# Nanobody interface with a Lentzea pyridoxamine 5'-phosphate oxidase family protein

The target is a pyridoxamine 5'-phosphate oxidase family protein from Lentzea, possibly a single domain of it. The site spans strands, loops and part of a helix, and the binder is a 119-residue nanobody (VHH).

Target sequence: MPLTREECLGLLRSVRVGRIIFTQHALPAVRPVPYRVDDGALIVRLPDDVPVYAAHDTVVAFEADDVSQDVACSWTVTVVGHAVEHPDPDQPGRWLLIPVEMVSGRRILEPCTYSE

Starting nanobody: EVQLLESGGGLVQPGGSLRLSCAASGRTSDIIFEAWFRQAPGKERELVSEIDEDGSTNYADSVKGRFTISRDNSKNTLYLQMNSLKPEDTAVYYCNALGQRGGDLSNYWGQGTLVTVSS

The predicted pose of the binder on its target:
């Protein structure tokens, strides 16, 4: 079942780790990264061995998921956006901003009902 | 590996205060980010507050000005001071830590502590 944009953004706020997908040396690269959601964008911390210029000013994908103990509430969300460096005075060159230009998501099974 | 144990939850009246604690043990020197999440009945889990290794903090809009995250490195303990509590703050609160060792990123969760705000 496809999710709405608002449902996808809500789910993205419920976890702290996702995977950034970008092009490196003409091949797809996938790296797990910590992130946060800020006003319709993802703020992603790049791994120490990935310089910001590898993804700055490029189109990237991002995926987050949560496999819960109740498999019916498990979900995946994918974002595509034009990534740019996100300035941070304490950690320059470590953060990437990915606007949520395209987002899609789904739950594994329906319905999903959280316990009271 | 890191183990997280929350404490300090309970029943409190609106307008009251609670202080949550999250004691960390194990390879705590690998931790780069710590956070509090909460999950209210019937709702998705949400980030409440976070603190990075530099001490920089961030808060959800719904708790700004009322909640304060802090860390005592000598005790390896993360705190959440919750003031001016409202019934909508009722939730299970989870401690979260992200660790990094070499290229590996590890995500740790505590078991949760229940906070109930009701008259």

Numbering is sequential along each chain and follows no antibody scheme. In the starting model, CDR3 lies on a nonpolar patch made of target Val17, Pro32, Val33 and Pro34. CDR1 and CDR2 reach toward target Arg45, Gln91 and Trp95, while framework contacts include target Ser14 and Arg16.

All structures and effects on binding here are computed, and none has been checked by experiment. Each mutant is made from, and compared with, the baseline, meaning the best design so far. Every change is in the binder.

## The CDR loops

Ser56Gly removes a CDR2 side chain that only grazes target Asp90. The change is predicted to be neutral, and the starting design remains the baseline. Gly56 makes no steady contact with the target, which suggests that the serine has little to give up in this setting.

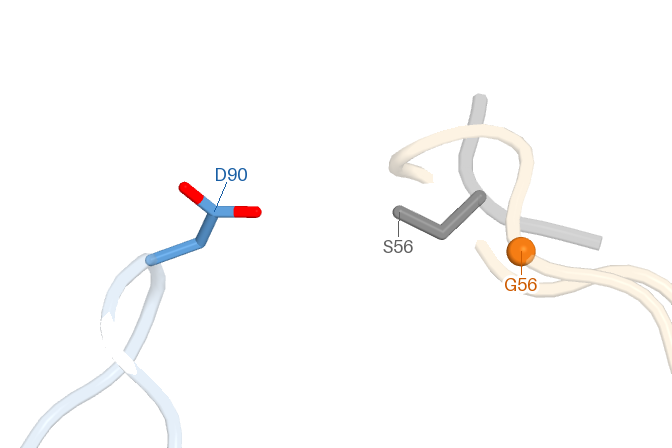
Ser56Gly near target Asp90, with the old side chain in gray, the new residue in orange and the target in blue. Dashes in these pictures mark polar contacts in a single prediction; the discussion ignores those that don't recur across predictions.

Phe33Val replaces a CDR1 ring that rests against target Arg45 and Trp95. The mutant comes out behind in the prediction, and Phe33 stays. The model cannot place this nanobody with confidence, so no new contacts can be described. Valine is probably too short to replace the broad face that a ring offers to arginine and tryptophan.

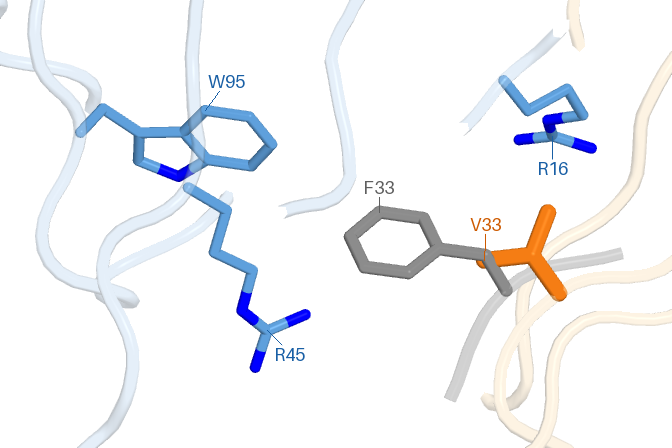
Phe33Val with target Arg16, Arg45 and Trp95.

In CDR3, Leu105Met changes a residue lying across target Val17, Pro32, Val33 and Pro34. The predicted effect is neutral, so the leucine is retained. Met105 covers the same residues, although binder Leu98 loses its contact with target Pro34. A flexible nonpolar chain of similar size appears to be an adequate substitute here.

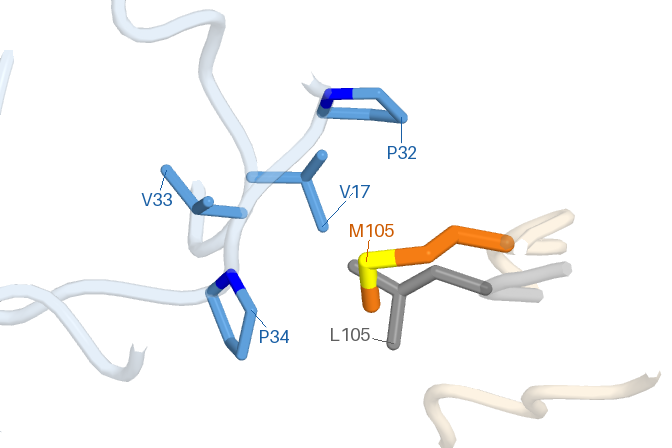
Leu105Met with target Val17, Pro32, Val33 and Pro34.

Asn58Tyr puts an aromatic ring at a CDR2 position where asparagine just brushes target Arg36. The modelled interface improves, and this mutant becomes the baseline. Tyr58 packs against that arginine, binder Glu50 gains a salt bridge to it, and binder Asp52 and Ser56 gain hydrogen bonds to target Gln91. Framework Pro41 and Glu44 let go of target Glu116 and Tyr114, respectively. The ring plausibly gives the arginine a flat surface to lie on and helps seat the rest of CDR2.

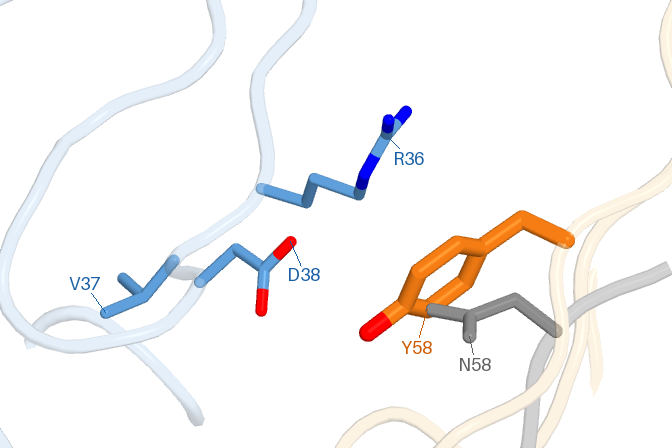
Asn58Tyr with target Arg36, Val37 and Asp38.

## The nonpolar patch and the surface around target Arg36

Leu98Trp + Leu105Val enlarges one CDR3 leucine and shortens the other. Leu98 contacts target Arg16, Val17 and Pro34, and in this baseline Leu105 contacts target Val17, Pro32 and Val33. The pair is predicted to be strongly deleterious and is dropped. Trp98 keeps target Val17 and Pro34 but loses Arg16, Val105 reaches only target Pro32, and binder Phe37 comes away from target Ser14. The loop seems to fit the patch less closely despite remaining hydrophobic, though this mutant cannot show how much each change costs.

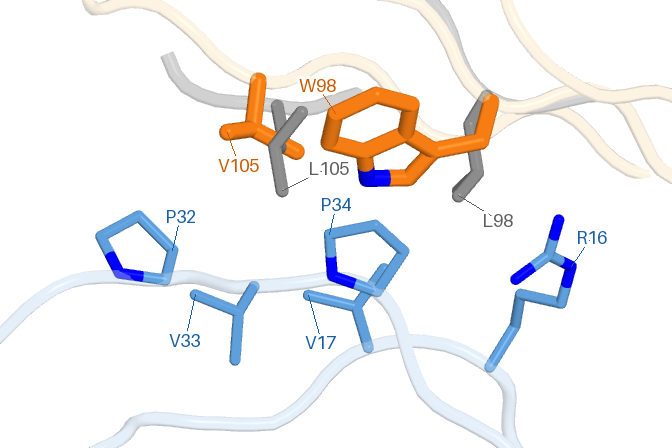
Leu98Trp + Leu105Val with target Arg16, Val17, Pro32, Val33 and Pro34.

Tyr58Pro exchanges the residue lying on target Arg36 for proline. This is computed to be unfavorable, and the baseline stands. Pro58 has no stable target contact. Binder Asp52 and Ser56 lose their hydrogen bonds to target Gln91, binder Asn96 loses its bond to target Arg16, and binder Asp54 sits near the like charge of target Asp88. Some framework contacts return, but they apparently cannot make up for the missing ring. Proline may also constrain the backbone.

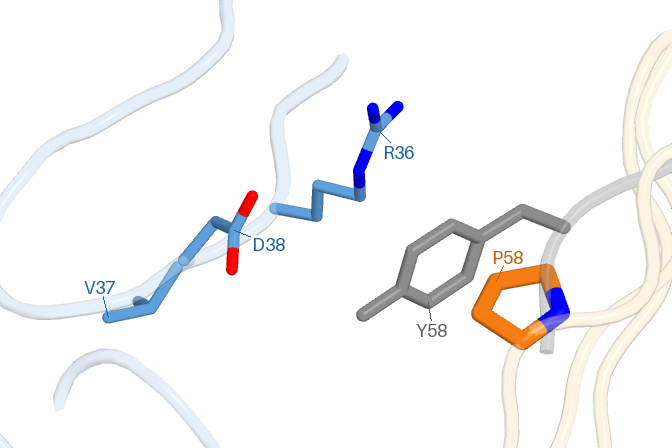
Tyr58Pro with target Arg36, Val37 and Asp38.

Tyr58Gln offers target Arg36 a flexible amide in place of the same ring. The predicted effect is negative, so Tyr58 is kept. The nanobody shifts on the target, and Gln58 makes only glancing contact with the arginine. The salt bridge from binder Glu50 to target Arg36 and the hydrogen bond from binder Asp52 to target Gln91 both disappear. Like the original asparagine, glutamine probably offers too little surface to support this part of the interface.

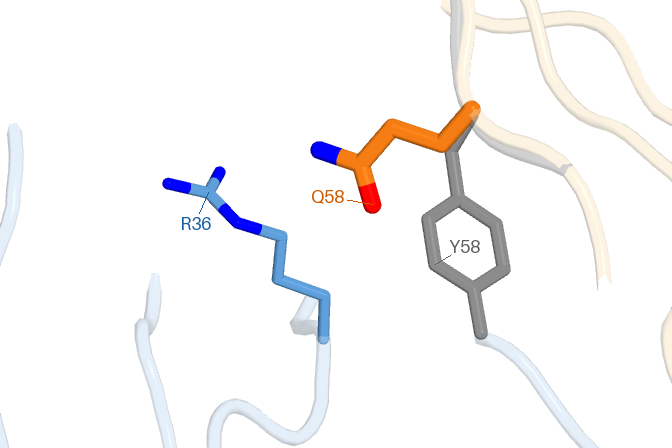
Tyr58Gln with target Arg36, the old binder superimposed on the new pose.

Gly103Asp adds a carboxylate to CDR3, where the glycine lightly touches target Pro32. The mutant comes out level in the prediction and is not carried forward. Asp103 forms a salt bridge with target Arg31, while binder Ser56 loses its hydrogen bond to target Gln91. The gain and loss may cancel, or the new ion pair may barely repay the cost of taking water away from its charges.

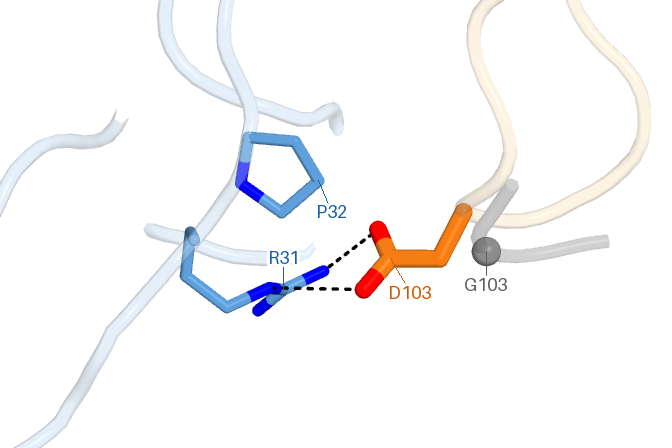
Gly103Asp with target Arg31 and Pro32.

Tyr58Asp places a negative charge where the tyrosine packs against positively charged target Arg36. The modelled interface deteriorates, and the tyrosine stays. Asp58 makes no lasting target contact, and binder Glu50 and Asp52 again lose their links to target Arg36 and Gln91. Opposite charge does not guarantee a salt bridge: aspartate is probably too short to reach, and it lacks the ring's packing surface.

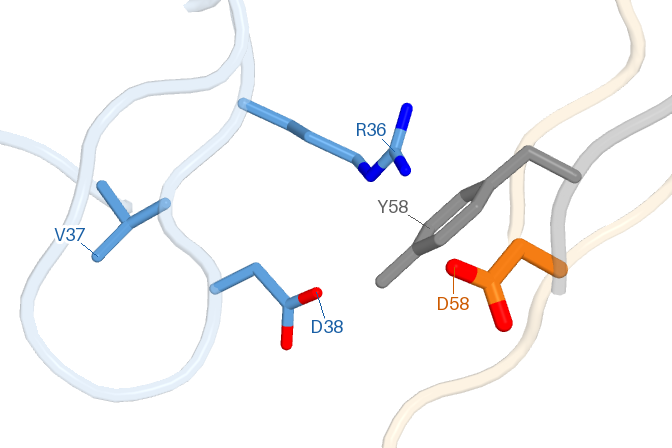
Tyr58Asp with target Arg36, Val37 and Asp38.

## CDR3 around target Arg16

Leu98Tyr introduces a ring at the leucine that sits against target Arg16, Val17 and Pro34. It is predicted to be deleterious and is set aside. Tyr98 holds target Val17 and Pro34 but, like tryptophan, loses Arg16. Binder Asn96 also loses its hydrogen bond and packing with that arginine, and binder Leu105 leaves target Val17 as binder Asn107 gains contact with it. A bulky aromatic at position 98 seems to disturb the fit of its neighbors.

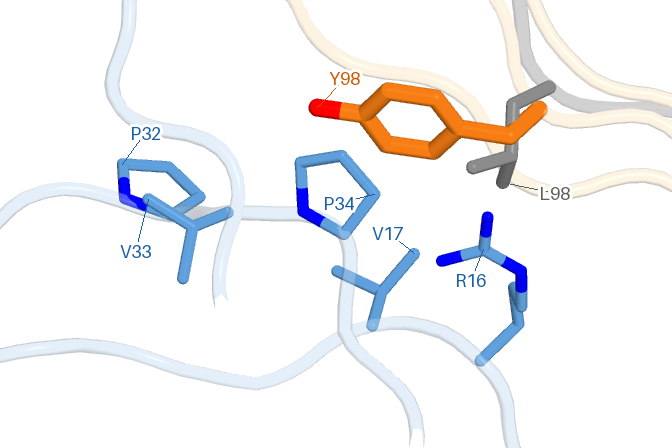
Leu98Tyr with target Arg16, Val17, Pro32, Val33 and Pro34.

Asn96Thr replaces an amide that both hydrogen-bonds to target Arg16 and packs against it. The mutant comes out behind in the prediction, leaving the baseline as it is. Thr96 has no steady partner on the target, although framework Glu44 and Arg45 regain contacts with target Tyr114 and Asp66. Threonine can form hydrogen bonds, but its hydroxyl likely sits too close to the backbone to make this one.

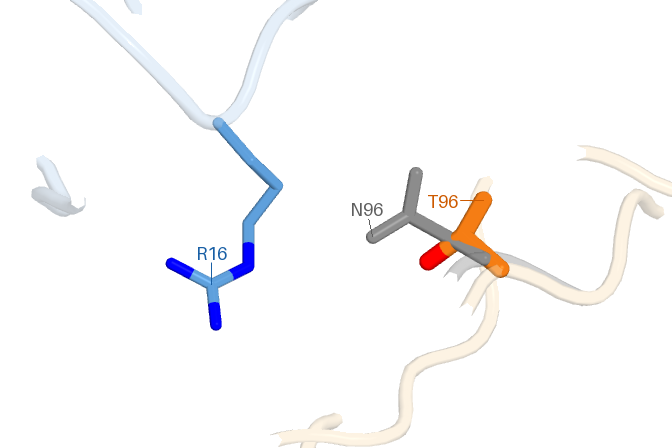
Asn96Thr with target Arg16.

Asn96Phe swaps the same hydrogen-bonding partner of target Arg16 for a nonpolar ring. The change is computed to be unfavorable, and Asn96 remains. Phe96 still lies against the arginine but cannot make the hydrogen bond. Other losses include the links from binder Glu50 to target Arg36 and from binder Ser56 to target Gln91. Together with the threonine result, this suggests that the position needs a well-placed acceptor as well as contact.

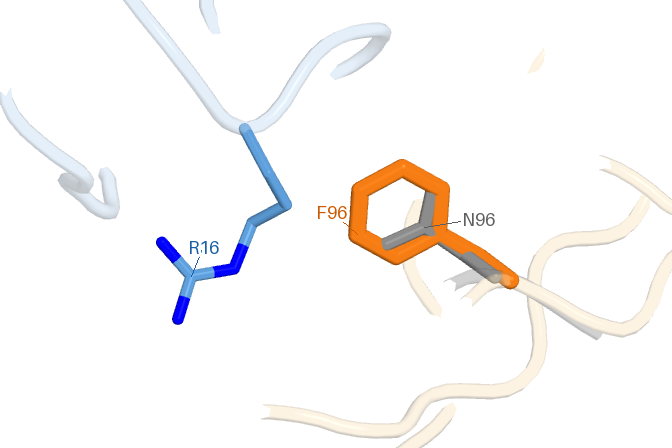
Asn96Phe with target Arg16.

Asn107Asp turns an amide in marginal contact with target Arg16 into a carboxylate of nearly the same shape. The predicted effect is positive, and Asp107 joins Tyr58 in the baseline. The aspartate still only skims the arginine, and binder Phe37 loses its packing with target Ser14, so the contacts do not explain the gain. Longer-range attraction to the arginine is one possibility.

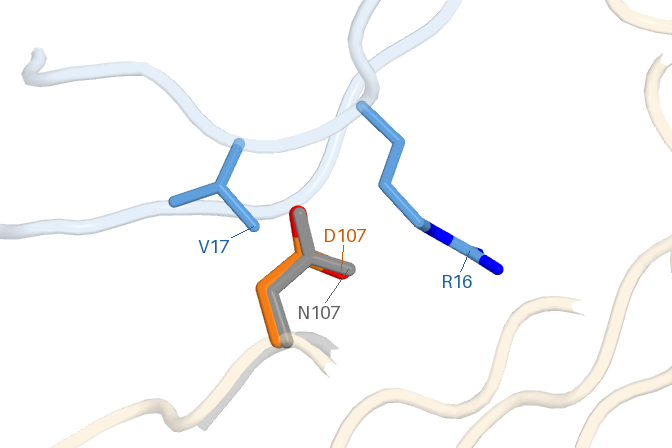
Asn107Asp with target Arg16 and Val17.

## Loop positions across the site

Ser56Gly is now made in a baseline where the serine packs against target Gln91. The mutant comes out ahead in the prediction, and Gly56 is carried forward. It has only faint contact with target Asp90 and Gln91, and no new interaction accounts for the result. The same change is neutral in the starting design, so its value appears to depend on the background, which now includes Tyr58 and Asp107. With CDR2 lying against target Gln91, glycine may provide useful room or backbone freedom.

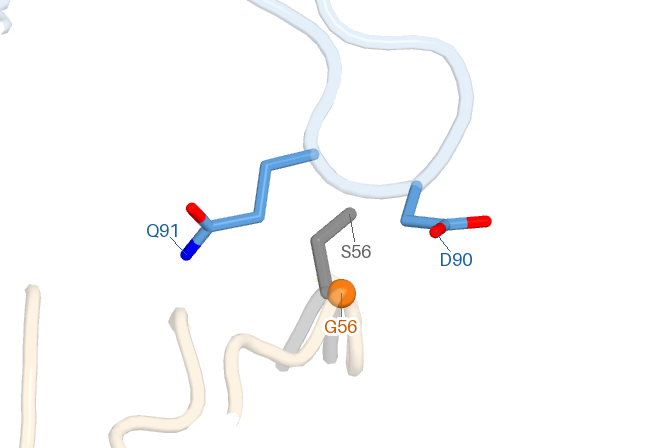
Ser56Gly with target Asp90 and Gln91.

Leu105Ile moves the branch point of the side chain that covers target Val17, Pro32 and Val33. The modelled interface deteriorates sharply, and Leu105 is kept. Ile105 contacts target Val33 and Pro34 but loses Val17 and Pro32, while framework Glu44 gains a salt bridge to target Arg107. Isoleucine matches leucine in size, and unbranched methionine is tolerated in the starting design, so branching next to the backbone is the likely problem.

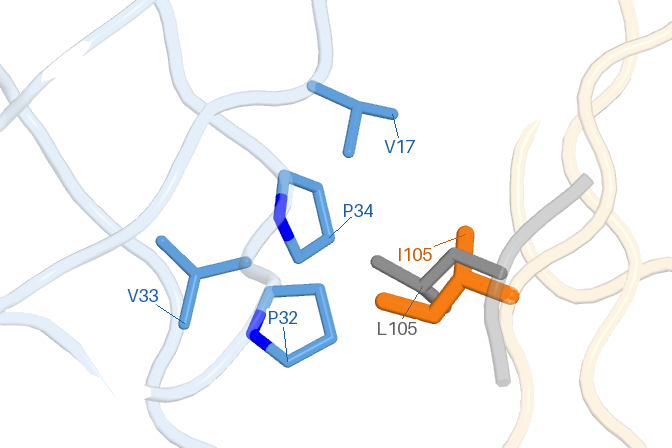
Leu105Ile with target Val17, Pro32, Val33 and Pro34.

Gly103Glu + Ser106Tyr alters a CDR3 glycine that grazes target Pro32 and a serine with no steady target contact. The pair is predicted to be beneficial and becomes the baseline. Glu103 packs along target Arg31 and forms a salt bridge with it, despite lying near the like charge of target Asp49. Tyr106 finds no stable partner on the target. Glutamate's extra length may allow packing that aspartate misses, but neither change is tested alone, so the gain belongs to the pair.

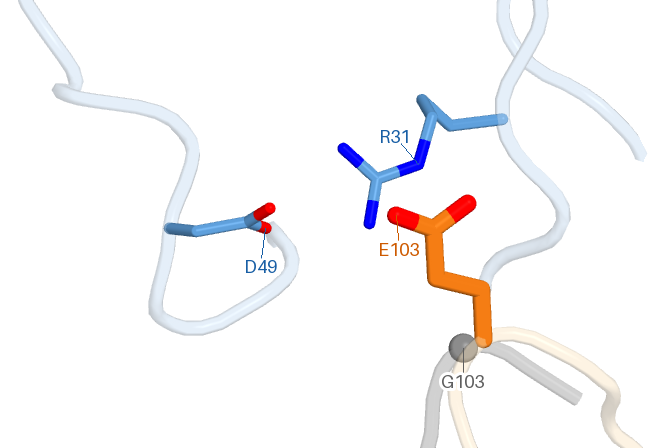
Gly103Glu with target Arg31 and Asp49.

Glu34Met + Gln100Glu removes a negative charge from CDR1 and adds one to CDR3, at positions that do not steadily touch the target. The modelled interface is about as good as before, and neither change is adopted. Met34 and Glu100 likewise make no lasting target contact, which is the simplest explanation for the neutral result.

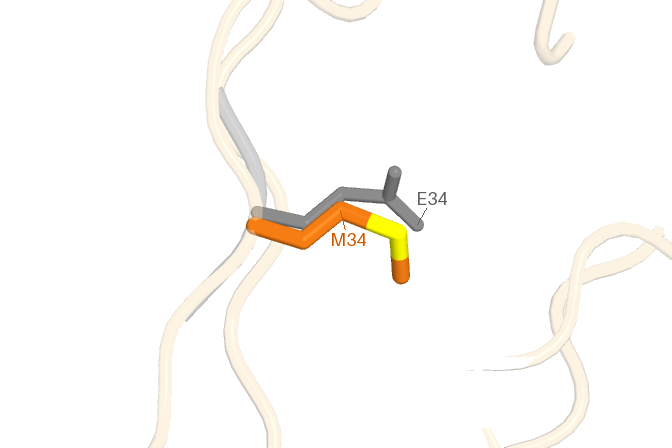
Glu34Met, with no target residue close enough to be drawn.

## The whole interface

The best design is Ser56Gly + Asn58Tyr + Gly103Glu + Ser106Tyr + Asn107Asp. It comes out far ahead of the starting nanobody in the prediction, and its interface is modelled with confidence.

Final nanobody: EVQLLESGGGLVQPGGSLRLSCAASGRTSDIIFEAWFRQAPGKERELVSEIDEDGGTYYADSVKGRFTISRDNSKNTLYLQMNSLKPEDTAVYYCNALGQRGEDLYDYWGQGTLVTVSS

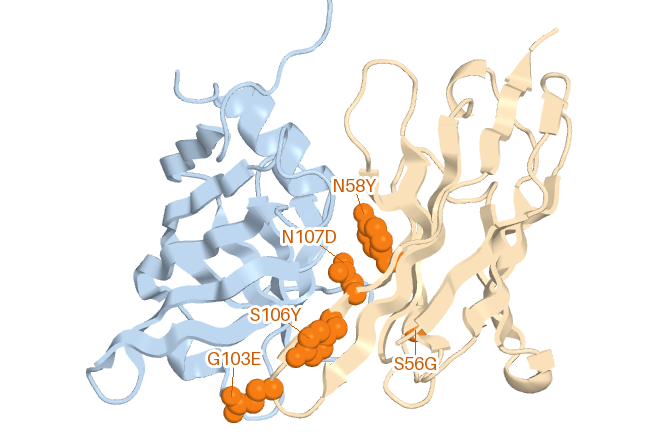
The final complex, with the target in pale blue, the binder in pale orange and the side chains that differ from the start as orange spheres.

The predictions favor a binder that fits the nonpolar patch closely and gives the site's arginines suitable partners. On the patch, they favor leucine at binder positions 98 and 105, with methionine tolerated at 105. Aromatic rings at 98 and branching next to the backbone at 105 are best avoided, since shape appears to matter as much as hydrophobicity.

In the final model, target Arg16 receives a hydrogen bond from binder Asn96, a salt bridge from binder Glu50, and packing from binder Phe33, Phe37 and Leu98. The predictions prefer asparagine to threonine or phenylalanine at position 96. They also prefer phenylalanine to valine at position 33, where the ring meets target Arg45 as well. Against target Arg36 they favor tyrosine at binder position 58 over asparagine, glutamine, aspartate or proline.

Around these contacts, the predictions favor binder Asp107, Gly56 in the background containing Tyr58 and Asp107, and Glu103 together with Tyr106. An acidic residue near a target arginine is not automatically a predicted gain. It is worth trying where the existing residue makes little contact, and best avoided where it would replace a well-packed ring.